The target is a bacterial BolA family transcriptional regulator.

Target sequence: MNAIVDQVKETIENALPGATVHVLDPMNDGQHLQAFVISPVFEGVMLIKQHQMVMKPLKEAMAQAVHALGLKTFTPQKWNEEKSKYGF

Starting nanobody: QWQLVESGGGLVQAGGSLRLSCTASGFTFSTADMGWYRQTAGNEREWVALIDSDGTTRYADSVKGRFTISRDNAKNTVYLQMNSLKPEDTAVYYCTASFLTPDFWERIYWGQGTPVTVSS

Backbone model:
């Protein structure tokens, strides 16, 4: 179990209750993470605002050092259409 | 390839001042949100100050009134002016940048840090 991956996942889940959160460490280095956040609360919300809903609490609550983090946000419908692009 | 290079850290007496700089490359600086974090002796990282691409600033309560964040888009540089320093400000200070890439990833990067020690 990767502690930083779990920490990022839990931070996002606490900020957006009910969201499905996947956090990947594709380089296996604990330093270059990717997060996918899926929630119906994003329906009808501009992409910039969706990212802000995740990034704002993440930036303020994250207690561990990473080098880089990437984020994508999805509605459940959009995720079902696109998840195979990311290996899901 | 993104780079964030912090400088300006060092040893200073309580009550003193330091100015940290962070020079960025590899992205469009003017559209990025920039900021500073610090990691204290307890190994807890906390945000210190944030400056959005439009110049809007936010500060942690512990530094309000003492620290000022600013940016110079022509130099791709963000600054942290730290005044009235206290021993509690002793930490490694990290520059951070966030921005939307053309492939619609929102990305956050952190630098390697610059140490600041405030002696009593």
């Amino acid at each position: 179990m990767n502690a930083i991956v779990d920490q990022v996942k839990e931070t996002i889940e606490n900020a957006l209750p009910g969201a499905t959160v996947h956090v990947l460490d594709p380089m296996n280095d604990g330093q270059h993470l990717q997060a996918f956040v899926i929630s119906p609360v994003f329906e009808g919300v501009m992409l910039i605002k969706q990212h802000q809903m995740v990034m704002k609490p993440l930036k303020e609550a994250m207690a561990q050092a990473v080098h880089a983090l990437g984020l994508k946000t999805f509605t459940p419908q959009k995720w079902n259409e696109e998840k195979s692009k990311y290996g899901f | 390839q993104w780079q964030l290079v912090e400088s300006g850290g060092g040893l200073v007496q309580a009550g003193g001042s330091l100015r940290l700089s962070c020079t960025a490359s590899g992205f469009t600086f003017s559209t990025a949100d920039m900021g500073w974090y610090r990691q204290t002796a307890g190994n807890e990282r906390e945000w210190v100050a944030l400056i959005d691409s439009d110049g809007t600033t936010r500060y942690a309560d512990s530094v309000k009134g003492r620290f000022t964040i600013s940016r110079d888009n022509a130099k791709n540089t963000v600054y942290l002016q730290m005044n009235s320093l206290k021993p509690e400000d002793t930490a490694v200070y990290y520059c951070t940048a966030s921005f939307l890439t053309p492939d619609f990833w929102e990305r956050i990067y952190w630098g390697q840090g610059t140490p600041v020690t405030v002696s009593s």

Every structure here, and every verdict on whether a mutation helps binding, is computed rather than measured.

The first design is S98D, in the nanobody's CDR3, where serine hydrogen-bonds to the target's K59. The mutation is predicted to be beneficial and becomes the running best. Aspartate forms a salt bridge with that lysine, and the added charge attraction probably explains the gain.

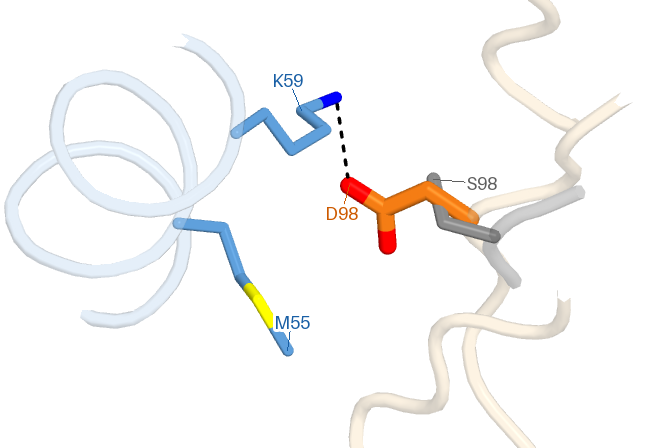
S98D near target M55 and K59, with the old side chain gray, the new one orange and target residues blue. Dashes in these pictures mark polar contacts in a single prediction; the text follows the consensus of the predictions, so the two can differ.

R58Y replaces a CDR2 arginine that pairs with the target's E60. The design ranks far lower. Tyrosine lies against target K59, E60 and A63, but the binder shifts, and its framework residues Y37 and R45 lose hydrogen bonds to the target backbone. The charge pair may have helped set the orientation.

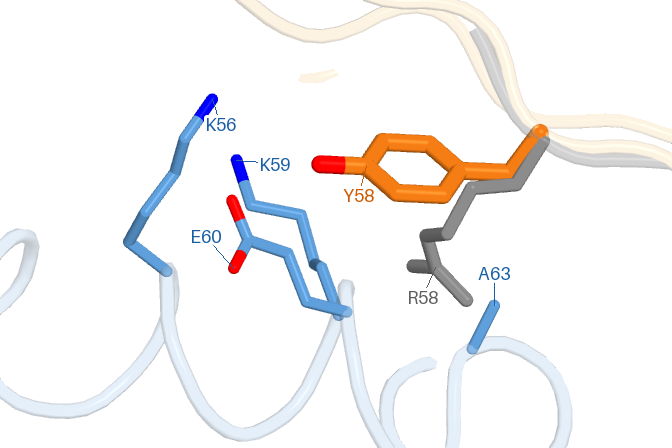
R58Y near target K59, E60 and A63, with the old binder overlaid on the new pose.

W105Y+Y109F changes two CDR3 aromatics: W105 nestles among the target's strand residues Q34, F36, G70, L71 and K72, while Y109 touches target A68. The pair is strongly disfavored by the calculation, and no reliable complex emerges. Shrinking the well-connected tryptophan is the likelier cause, though neither mutation is tested alone.

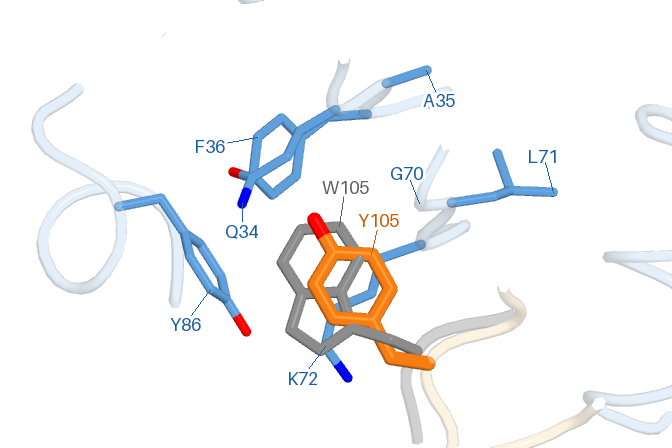
W105Y among target Q34, F36, G70, L71 and K72.

D103I+W105Y combines the same ring swap with a change at D103, which makes a backbone hydrogen bond with target K72. This is predicted to be very harmful, leaving the binder without a convincing placement. Isoleucine could in principle keep a backbone bond, so suspicion again falls on losing W105.

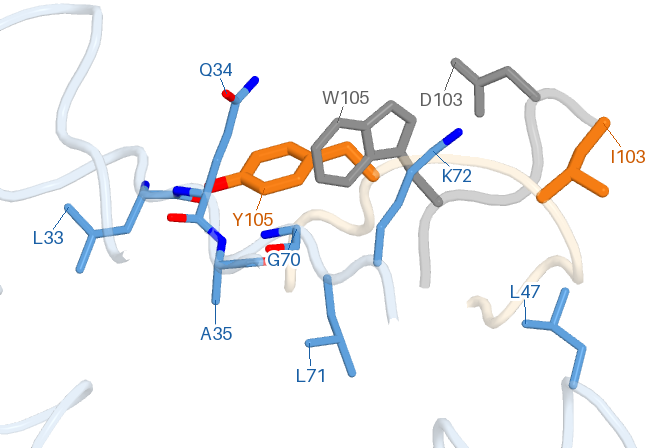
D103I+W105Y overlaid on the earlier pose, near target Q34, L47 and K72.

Next is D33T+E106N+R107S. In CDR1, D33 pairs with target K59. In CDR3, E106 hydrogen-bonds to target H51, touches M55 and bonds backbone to backbone with L71, while the binder's R107 grazes target L69 and G70. The design ranks much lower, with no trustworthy arrangement. Removing three charges may disturb the electrostatic fit, but their effects cannot be separated.

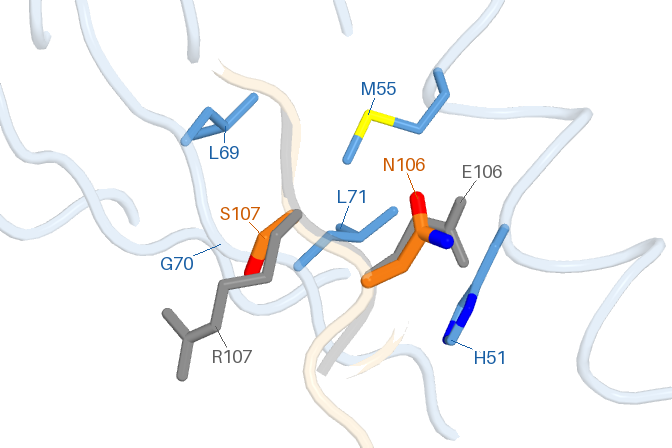
E106N+R107S near target H51, M55, L69 and L71.

D33E+D98E+E106W lengthens both acidic partners of target K59 and puts a large ring beside target H51. The modelled interaction gets weaker. E98 keeps its salt bridge and W106 reaches target I48, but E33 finds no stable partner, and the binder's W47 and R58 lose target E60. The longer acids may fit less well around the lysine.

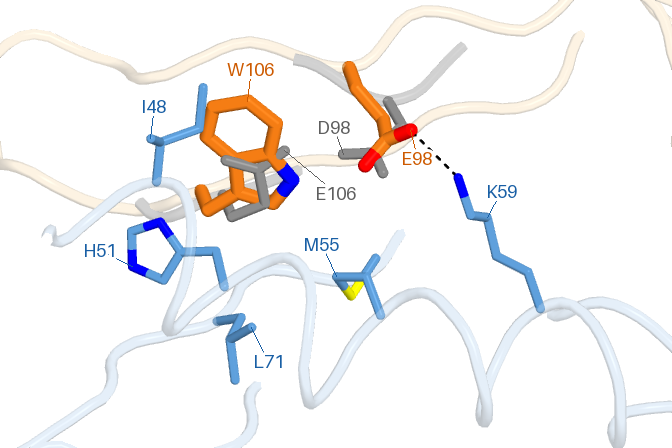
D98E+E106W near target I48, H51, M55 and K59.

R58K+F104L+W105Y alters the partner of target E60, the CDR3 phenylalanine resting on target L47, and the tryptophan on the strands. The combination is predicted to be strongly deleterious, and its geometry is uncertain. Each swap is chemically conservative, but W105Y is a recurring suspect.

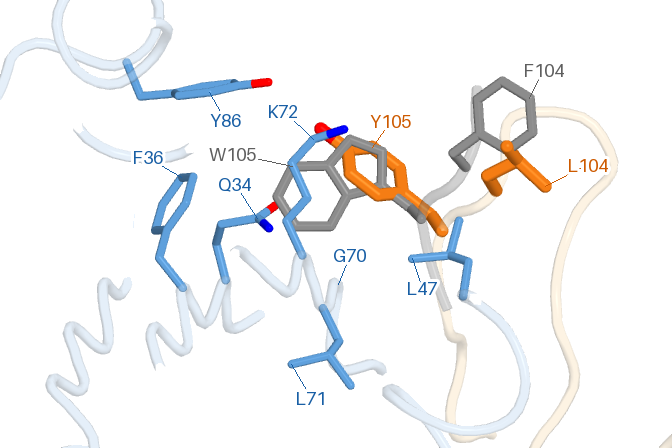
F104L+W105Y near target Q34, F36, L47 and K72.

E106W alone replaces the glutamate that contacts target H51, M55 and L71. It is predicted to be neutral and is not kept. Tryptophan preserves the backbone bond to target L71 and adds contact with I48 and Q52. That extra surface may offset the lost hydrogen bond to H51 and the lost salt bridge between binder D33 and target K59.

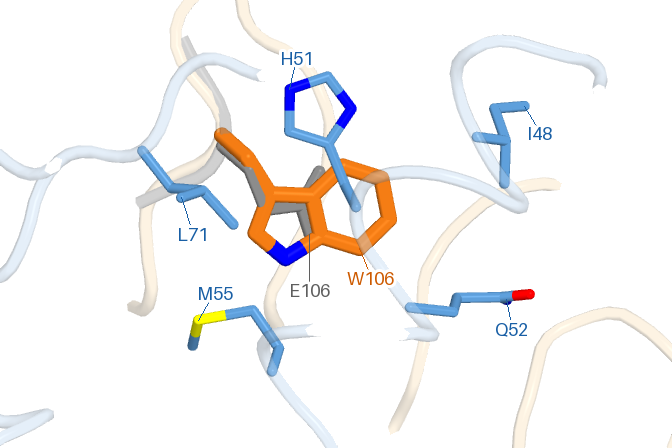
E106W among target I48, H51, Q52, M55 and L71.

E106I+R107M puts hydrophobic residues in place of that glutamate and the arginine skimming target L69 and G70. The design ranks lower. M107 settles against both, but I106 cannot hydrogen-bond to target H51, binder D33 loses its salt bridge, and F104 leaves target L47. The new packing apparently does not cover the losses.

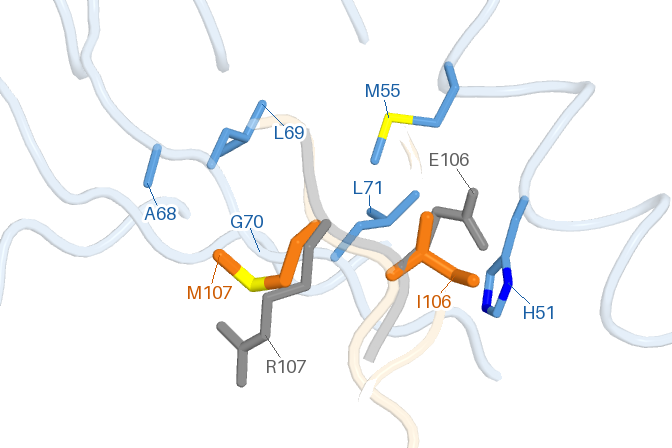
E106I+R107M near target H51, M55, L69 and G70.

I108T changes a CDR3 isoleucine that sits against target M55, K59 and L69 and shares a backbone hydrogen bond with L69. The calculation heavily disfavors it and gives no dependable binding mode. With the rest of this loop unchanged, a smaller, more polar side chain may leave the patch poorly filled.

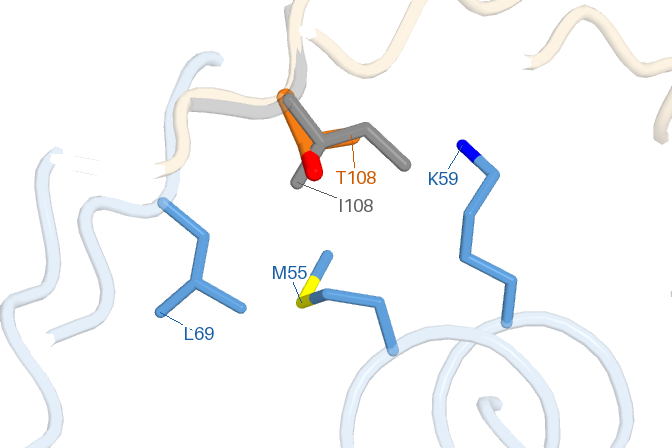
I108T near target M55, K59 and L69.

R58K+D103N+E106M revisits the residues that bond to target E60, K72 and H51, respectively. The modelled interaction gets much weaker. K58 and N103 keep their predecessors' bonds, while M106 gains target I48 but gives up the hydrogen bond to H51. Binder D33 and Y37 also lose their bonds to target K59. These changes do not readily explain so large a drop.

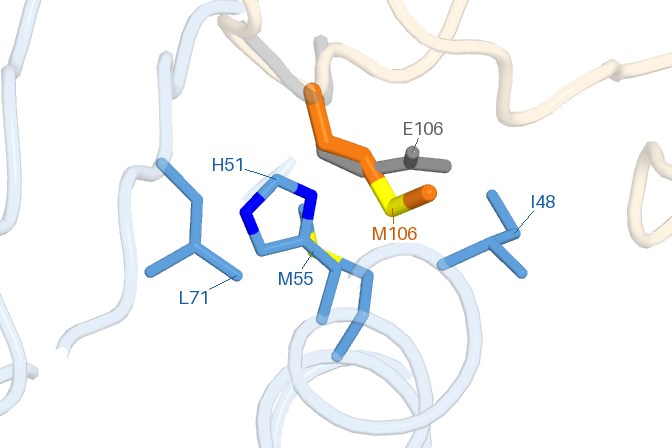
E106M among target I48, H51, M55 and L71.

R58L+F104Y replaces the arginine facing target E60 and adds a hydroxyl to the ring on target L47. The design ranks far lower and cannot be placed with confidence. Leucine cannot form a salt bridge, which echoes R58Y, although the new tyrosine may also contribute.

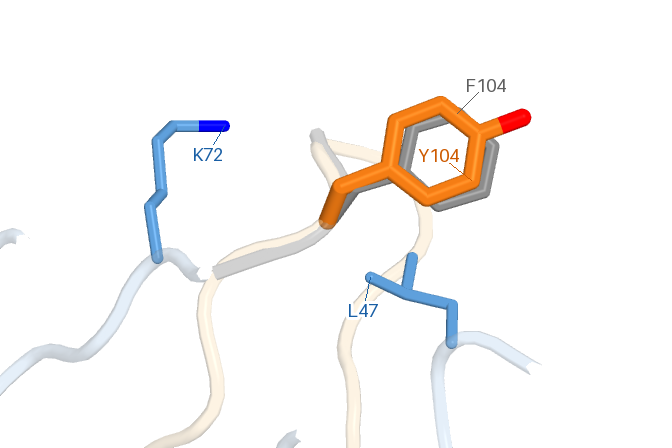
F104Y near target L47 and K72.

F104V+W105E swaps the adjacent aromatics that cover target L47 and the strand surface around F36. This is predicted to be highly deleterious, with no credible docking. A charged glutamate is probably a poor substitute for a broad ring, and the smaller valine may add to the cost.

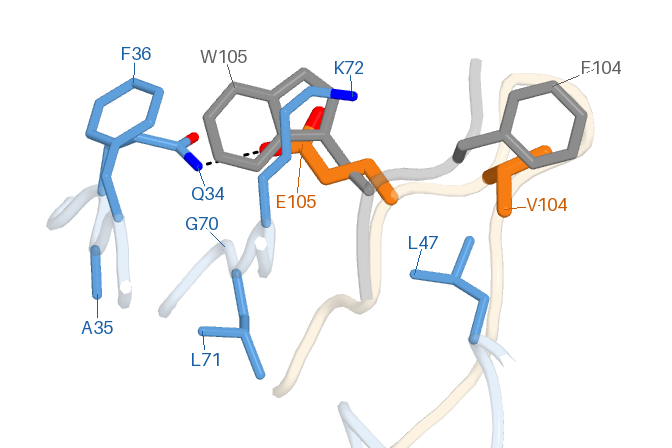
F104V+W105E near target Q34, F36, L47 and K72.

D98S+W105F+I108L returns serine to the position facing target K59, and changes both the tryptophan on the strands and the isoleucine beside target M55 and L69. It is strongly disfavored, and no clear complex results. The loss of the earlier salt bridge plausibly compounds poorer packing.

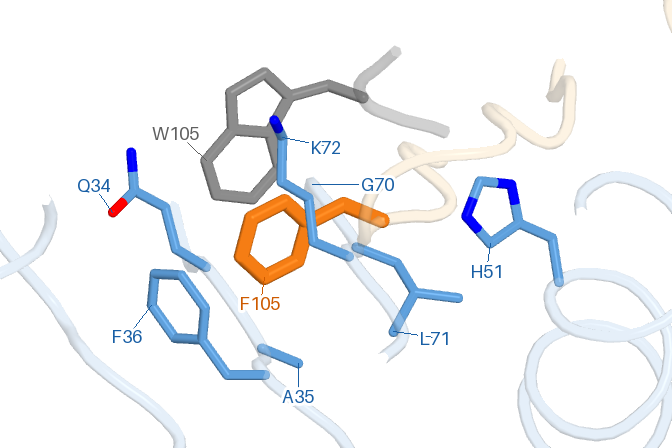
W105F overlaid on the earlier pose, near target Q34, F36 and K72.

F104G+E106W+I108T removes the ring on target L47, replaces the glutamate at target H51 and shortens the isoleucine at target M55 and L69. The design ranks higher, and all three mutations enter the running best. G104 makes a backbone hydrogen bond with target K72, and W106 covers target I48, H51, M55 and L71, while T108 only brushes the target. Binder D33 trades target K59 for Q52.

Alone, E106W is predicted to be neutral and I108T very harmful, so context matters. Perhaps glycine lets the loop relax while tryptophan supplies packing that isoleucine once provided.

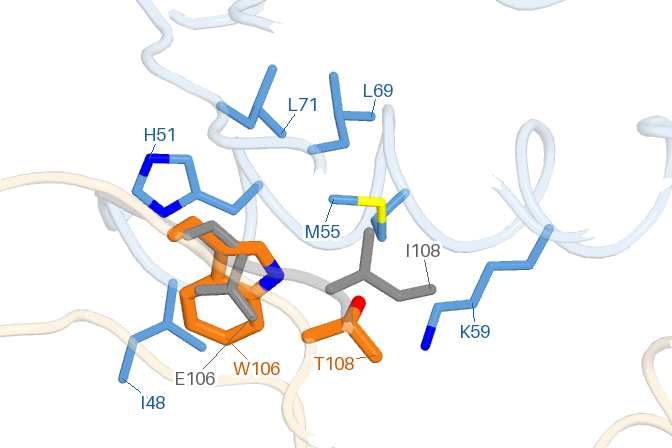
E106W+I108T near target I48, H51, M55, K59 and L69.

D52F+G104E replaces a CDR2 aspartate salt-bridged to target K56 and the new glycine bonded to target K72. The pair is predicted to be helpful and is carried forward. F52 stretches along target K56, K59 and E60. E104 touches target L47, makes a backbone hydrogen bond with H51 and forms a salt bridge with K78. Broader packing, the new charge pair or both could account for the gain.

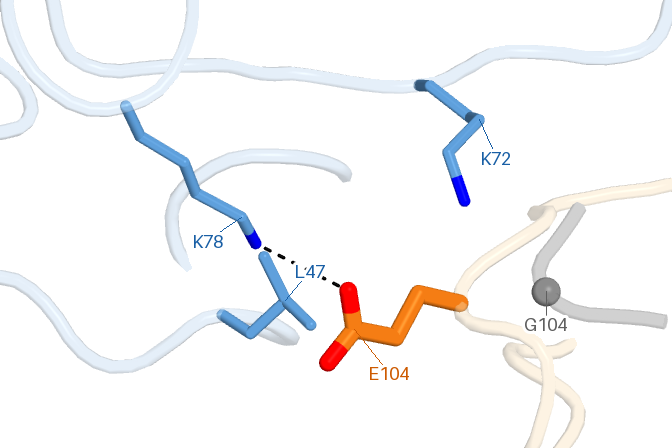
G104E near target L47, K72 and K78.

D54I changes another CDR2 aspartate that pairs with target K56. The design ranks far below the running best, without a reliable placement. With binder D52 already gone, D54 may be the lysine's last good charge partner.

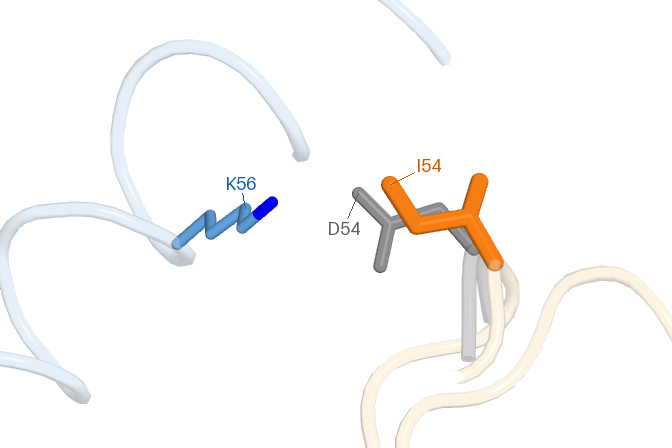
D54I overlaid on the earlier pose, beside target K56.

T31Y enlarges a CDR1 residue that touches target I48 and makes a backbone hydrogen bond with Q52. It is predicted to be harmless but no better, so threonine stays. Tyrosine keeps both contacts, suggesting that its extra bulk adds little.

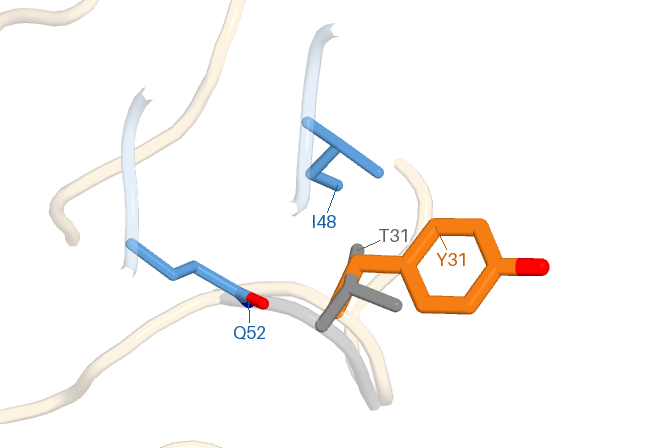
T31Y near target I48 and Q52.

W105L puts leucine where tryptophan spans target Q34, F36, G70, L71 and K72. The modelled interaction gets weaker. Leucine still meets the last three but no longer reaches Q34 or F36, which suggests that tryptophan's value lies in its breadth.

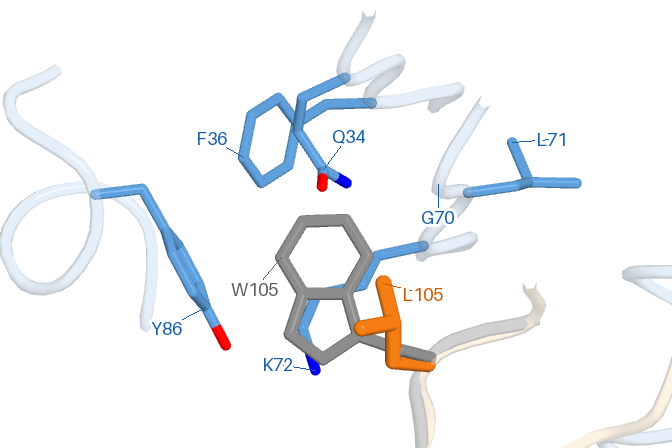
W105L among target Q34, F36, G70, L71 and K72.

The best design overall carries D52F+S98D+F104E+E106W+I108T relative to the start. It ranks far above the starting nanobody, and its interface is predicted with confidence.

Final sequence: QWQLVESGGGLVQAGGSLRLSCTASGFTFSTADMGWYRQTAGNEREWVALIFSDGTTRYADSVKGRFTISRDNAKNTVYLQMNSLKPEDTAVYYCTADFLTPDEWWRTYWGQGTPVTVSS

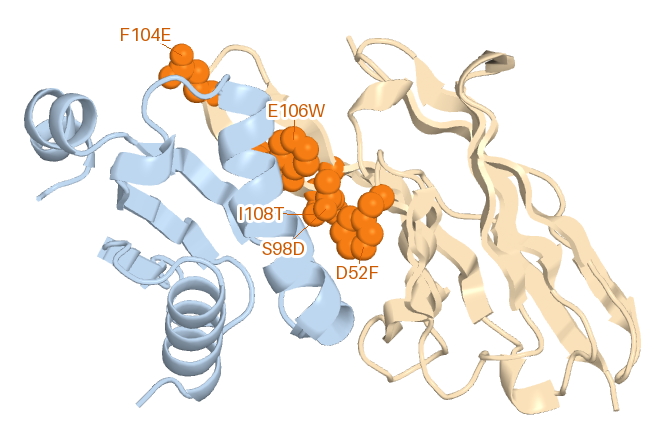
The final complex, with the target pale blue, the binder pale orange and side chains that differ from the start as orange spheres.

Against this target, the predictions favor a CDR3 with tryptophan at 105, spread over the target's strands from Q34 and F36 to K72. Every design that replaces it ranks lower. A second tryptophan at 106 suits the target's helix around H51 and M55 while keeping the backbone bond to L71, though it brings no predicted gain alone.

Around those rings, the calculations favor acids facing the target's lysines: binder D98 for K59, D54 for K56 and, less certainly, E104 for K78. In CDR2, phenylalanine at 52 fits along the target's K56 to E60 stretch, and arginine is best kept at 58, beside target E60. Binder position 31 accepts threonine or tyrosine. The changes to avoid are shrinking W105, making 54 or 58 hydrophobic, and putting threonine at 108 without the accompanying changes at 104 and 106.